# A nanobody against a Klebsiella phage NinX family protein

The surface this nanobody covers on its target, a NinX family phage protein from Klebsiella, is built largely of strands and their connecting loops. Aromatic and aliphatic side chains lie there alongside charged ones, most of them basic. Every structure here is a prediction, and every outcome is a computer model's assessment of that prediction rather than a measurement.

Target sequence: MVKVKTADLTGRALDWAAFCAAWPGATPTIEVYPTSKVNTGLGEIDVPGGVALSYEGSYRWKDYWRPTKNWEQAGRLIDRFDIDINPTYPGYFACAKMGMRASGDTRLIAVCRALVLAKLGDEVDIPDELID

Starting nanobody: EVQLQASGGGLVQAGGSLRLSCAASGSLSGEVIMAWYRQSPGKERELVAKSFDDKTYYADSVKGRFTISNDAAKNTVDLQMNSLKPEDTAVYYCNALILEPDRGTVSYTDVWGQGTQVTVSS

Residues are numbered sequentially along each chain, without an antibody numbering scheme.

At the outset, the binder's CDR3 lies across target Y33, V38, V47 and Y64. Acidic residues in CDR1 and CDR2 pair with target R12, R66 and K69, while framework residues Y37, R45 and W112 gather around target L42. Each variant is made from the incumbent, the best design so far, and compared with it.

## G104P

G104P, in CDR3, is far inferior by the score. The glycine only grazes target E31, yet with proline the model finds no reliable pose. Glycine permits backbone angles that proline forbids, so the loop may need that freedom. The starting design stays.

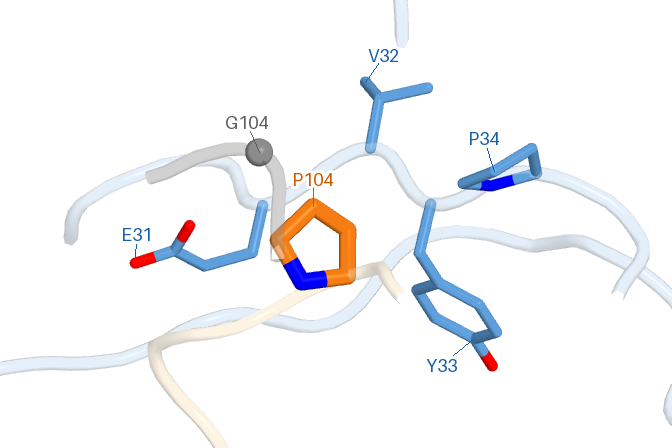
G104P is overlaid on the earlier pose near target E31, V32, Y33 and P34, with the old side chain gray, the new one orange and target residues blue. Throughout, dashed lines are the polar contacts of just the one model drawn; the text follows the consensus of the predictions, so the two can differ.

## E100D, P101F and Y108H

This variant combines three CDR3 changes, E100D, P101F and Y108H, and scores far below the incumbent. Originally, binder E100 rests on target Y64, and P101 fits against target Y33, A52 and Y64, with a backbone hydrogen bond to the last. Binder Y108 hydrogen-bonds to target S36 and lies against V38 and V47. The variant cannot be placed with confidence, and no single change can be blamed. All three are dropped.

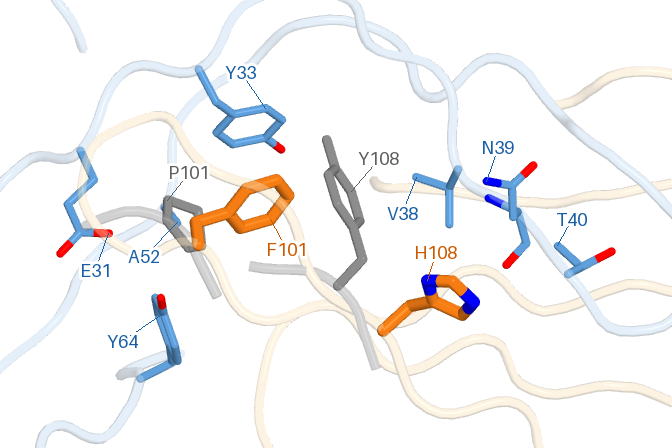
P101F and Y108H are shown with target E31, Y33, V38, N39, T40, A52 and Y64.

## D102A

By the score, D102A is inferior. This CDR3 aspartate forms a salt bridge with target K62 but sits close to the like charge of target E31. Alanine removes both interactions and only brushes its neighbors. Elsewhere, binder L97 meets target I45 and G104 gains a backbone hydrogen bond, but L99 and V106 leave target Y33 and D53 loses target R12. The small side chain seems to offer too little in exchange for the salt bridge, and it is not kept.

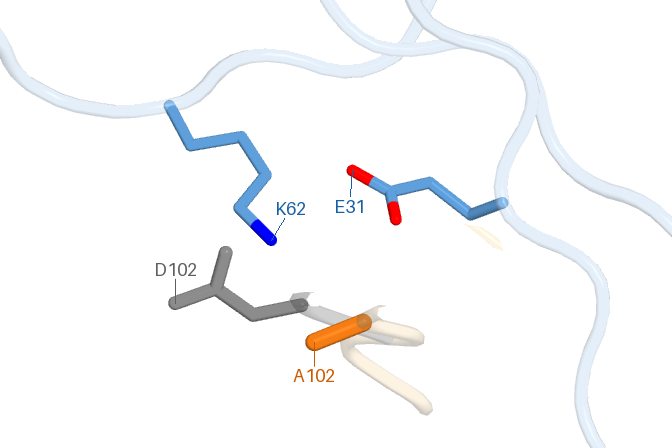
D102A is shown beside target E31 and K62.

## S29W

S29W, in CDR1, leaves the score about level. Serine lightly touches target Y64, whereas tryptophan finds no lasting partner. Binder G30 gains a backbone hydrogen bond to target R66, while D53 loses its salt bridge to that arginine and L99 loses target Y33. The large ring apparently has nothing to settle against, and the incumbent stands.

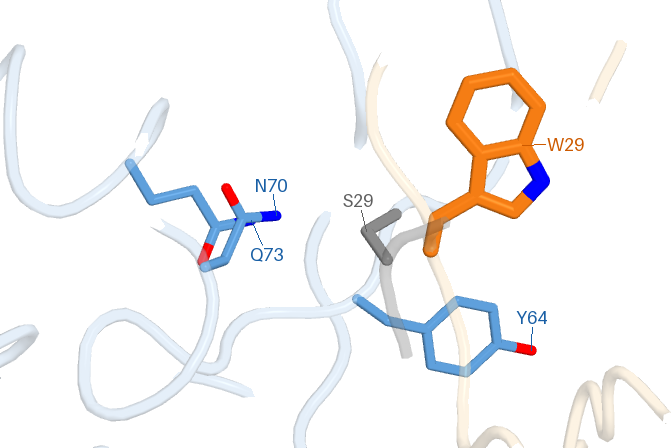
S29W is shown with target Y64, N70 and Q73.

## D102W

The CDR3 change D102W proves superior by the score. Tryptophan gives up the salt bridge to target K62 and instead spreads across target S54, Y55, E56 and K62. Binder R103 also gains a salt bridge with target E56, although V106 leaves Y33.

Alanine and tryptophan both remove the acid near target E31, so relief of repulsion alone is an unlikely explanation. The broad ring probably helps by covering surface that alanine cannot reach, including the hydrocarbon stems of charged side chains. This variant becomes the incumbent.

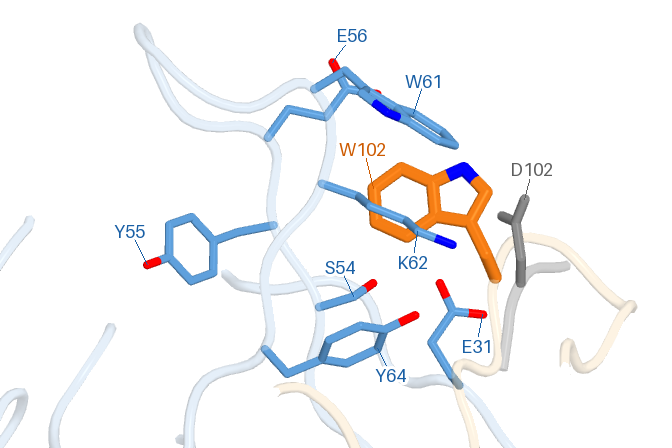
D102W is shown among target E31, S54, Y55, E56, W61, K62 and Y64.

## Y108H

Made alone, Y108H is markedly inferior by the score. Histidine keeps this CDR3 position against target V38, but trades the hydrogen bond with target S36 for one to the backbone of N39. Binder L99 also loses target Y33. Tyrosine's longer reach and larger nonpolar face may suit this site in a way that a substitute hydrogen bond cannot match. Tyrosine stays.

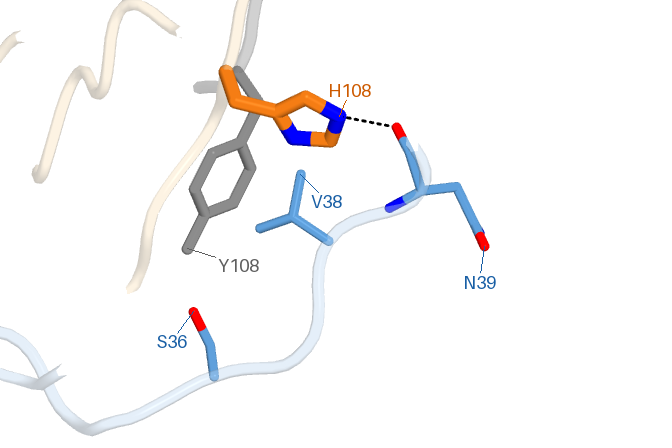
Y108H is shown with target S36, V38 and N39.

## P101L

With P101L in CDR3, the score falls far below the incumbent's. Proline nestles against target Y33, A52 and Y64, whereas the leucine variant has no trustworthy pose. Hydrophobicity is evidently not enough. The compact ring probably both fits between the tyrosines and shapes the backbone for its hydrogen bond to target Y64. The change is discarded.

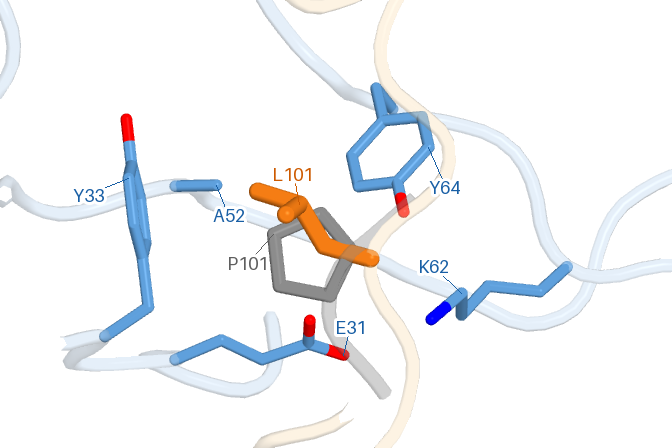
P101L is shown with target E31, Y33, A52, K62 and Y64.

## E31P

Changing the binder's CDR1 glutamate, E31P, yields a variant superior by the score. Proline retains the contacts with target Y33 and A52 while surrendering salt bridges to target R12 and R66. Binder S29 now hydrogen-bonds to target D63 and lies against Y64, and Y37 gains contact with target L42. Binder K50, E100 and P101 each lose a contact.

Exposed salt bridges often contribute little, because water competes for both charges. A rigid, nonpolar ring may serve better here by steadying CDR1 against the target. E31P is carried forward.

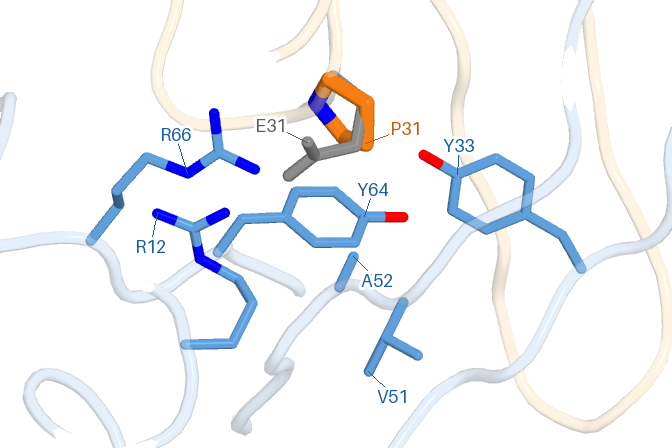
Binder change E31P is shown with target R12, Y33, V51, A52, Y64 and R66.

## S27P, G30N and K55R

S27P and G30N in CDR1, together with K55R in CDR2, make a variant that is superior by the score. Binder S27 and K55 have no stable contacts, and G30 only skims target Y64. Afterward, P27 rests on target N70 and E72, N30 on Y64, and R55 on P48. Binder S29 exchanges its hydrogen bond to target D63 for bonds to N70 and Q73, and also meets W65.

The wider footprint plausibly explains the gain, though the credit cannot be divided among the changes. All three enter the incumbent.

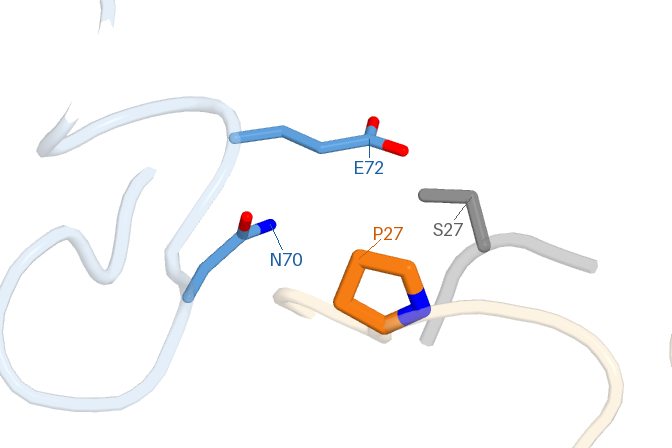
S27P is shown beside target N70 and E72, with the old binder overlaid on the new pose.

## N30L

The score rates N30L, in CDR1, as inferior. Both side chains lie against target Y64, so the visible differences are elsewhere. Binder P27 loses target N70 and E72, and D53 loses R12, despite new contacts from binder L28, P101 and D110. Leucine may shift the loop enough to unseat its neighbors. Asparagine is retained.

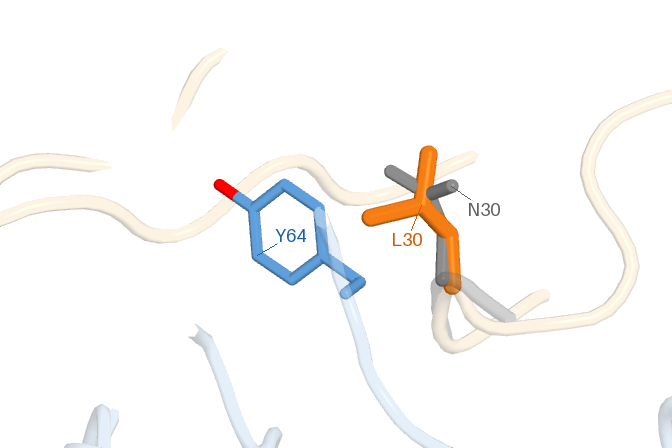
N30L is shown against target Y64.

## L28I

L28I, also in CDR1, is roughly equivalent by the score. Leucine scarcely reaches target N70, and isoleucine makes no persistent contact. Binder S29 loses its hydrogen bond to the backbone of target Y64 and its contact with W65, without evident cost. The position appears peripheral, and the incumbent is unchanged.

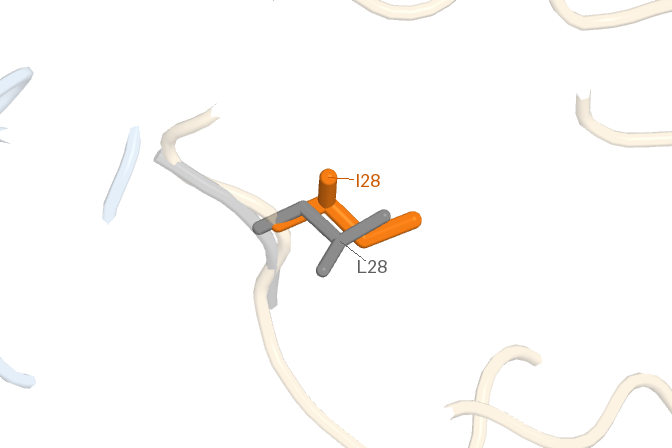
L28I is shown with no target residue near enough to draw.

## P101R

P101R, in CDR3, emerges far inferior by the score. The incumbent's proline touches target E31, Y33 and Y64 and keeps its backbone hydrogen bond to Y64. Arginine could in principle pair with the glutamate, but no dependable pose results. As with leucine, losing the ring's shape and backbone constraint is the likely cause. Proline stays.

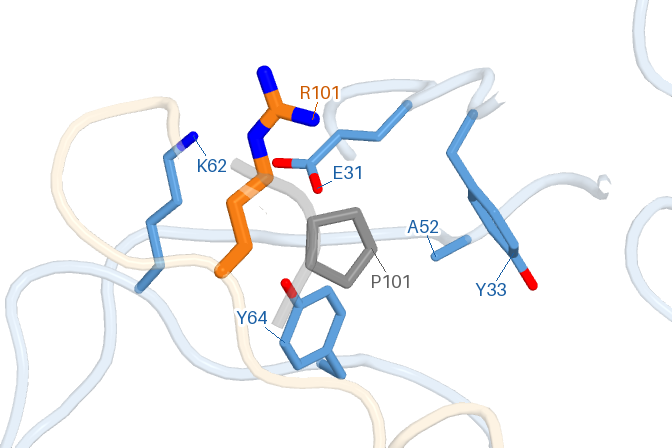
P101R is shown with target E31, Y33, A52, K62 and Y64.

## P27A

For P27A, in CDR1, the result is sharply inferior by the score. Proline sits against target N70 and E72, near the start of a helix, and alanine hardly touches either. This isolates the value of P27 in the incumbent, probably as both a contact surface and a restraint on the loop. Alanine is rejected.

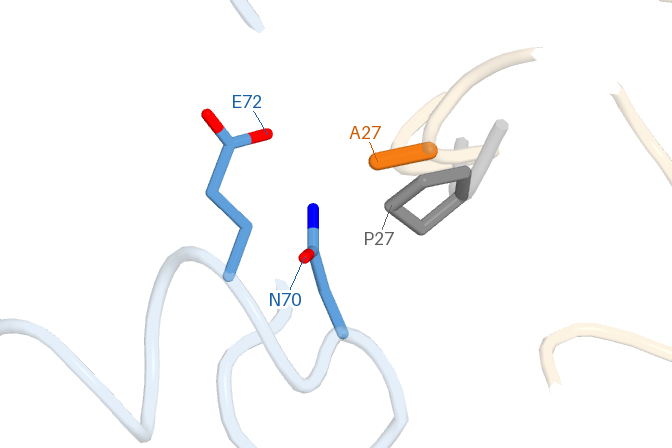
P27A is shown beside target N70 and E72.

## R55N, L97N and R103K

Combining R55N in CDR2 with L97N and R103K in CDR3 gives a far inferior score. In the incumbent, R55 lies on target P48, L97 lies on target V38, and R103 makes a backbone hydrogen bond to target E31. The variant has no convincing pose. Placing short polar amides against nonpolar partners may be costly, but the individual effects are unresolved. None is kept.

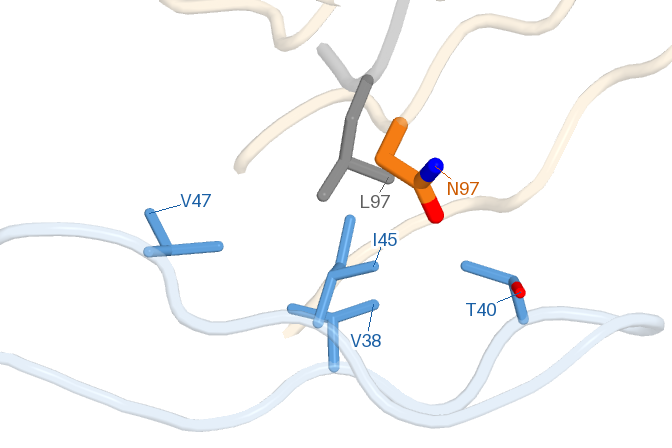
L97N is shown with target V38, T40, I45 and V47.

## L28N, P31V and P101H

The variant with L28N and P31V in CDR1 and P101H in CDR3 ranks far beneath the incumbent. Binder L28 is only in glancing contact with target N70, but both prolines press on target Y33, with P31 also meeting A52 and P101 meeting E31 and Y64. The model cannot settle on a pose. The other substitutions at binder position 101 make P101H a plausible cause, though it is not isolated here. The incumbent remains.

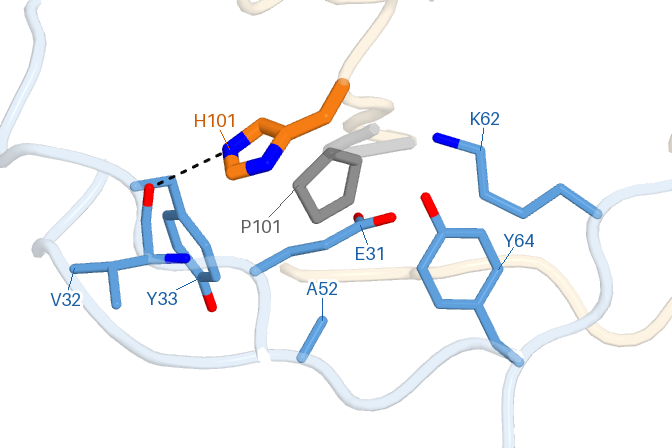
P101H is shown with target E31, V32, Y33, A52, K62 and Y64.

## The resulting design

The best design carries S27P, G30N, E31P, K55R and D102W. It is far superior to the starting nanobody by the score, and its interface is predicted with confidence.

Final sequence: EVQLQASGGGLVQAGGSLRLSCAASGPLSNPVIMAWYRQSPGKERELVAKSFDDRTYYADSVKGRFTISNDAAKNTVDLQMNSLKPEDTAVYYCNALILEPWRGTVSYTDVWGQGTQVTVSS

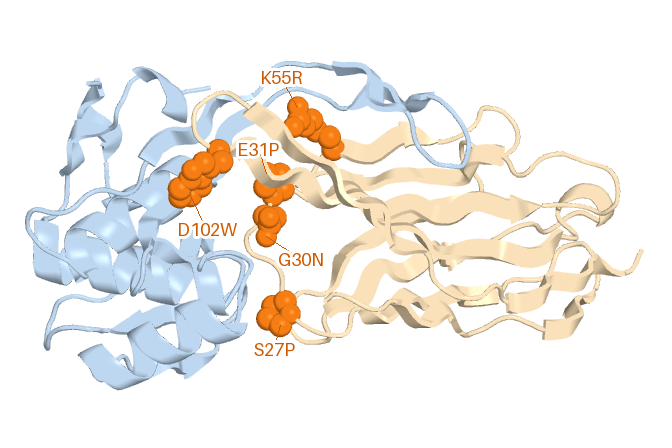
The whole final complex is shown with the target pale blue, the binder pale orange and the side chains that differ from the start as orange spheres.

## What this target wants from a binder

The predictions favor compact, rigid side chains around target Y33 and Y64, supplied by prolines at binder positions 31 and 101. They also favor proline at 27 against target N70 and E72, a broad aromatic ring at 102 across target S54, E56 and K62, and tyrosine at 108 to reach target S36 and V38. Beside target Y64, asparagine at binder position 30 is preferred to leucine.

The modelled interface also includes binder D53 and D54 facing target R12, R66 and K69, binder L97, L99 and R55 on target V38, V47 and P48 respectively, and the framework around target L42. None of these binder residues is tested alone.

The predictions argue against replacing binder P101, shrinking the side chains at 27, 102 or 108, or putting proline at 104. Added bulk at 29 and isoleucine at 28 bring no computed benefit. At binder positions 31 and 102, a well-fitted ring is favored even at the price of salt bridges.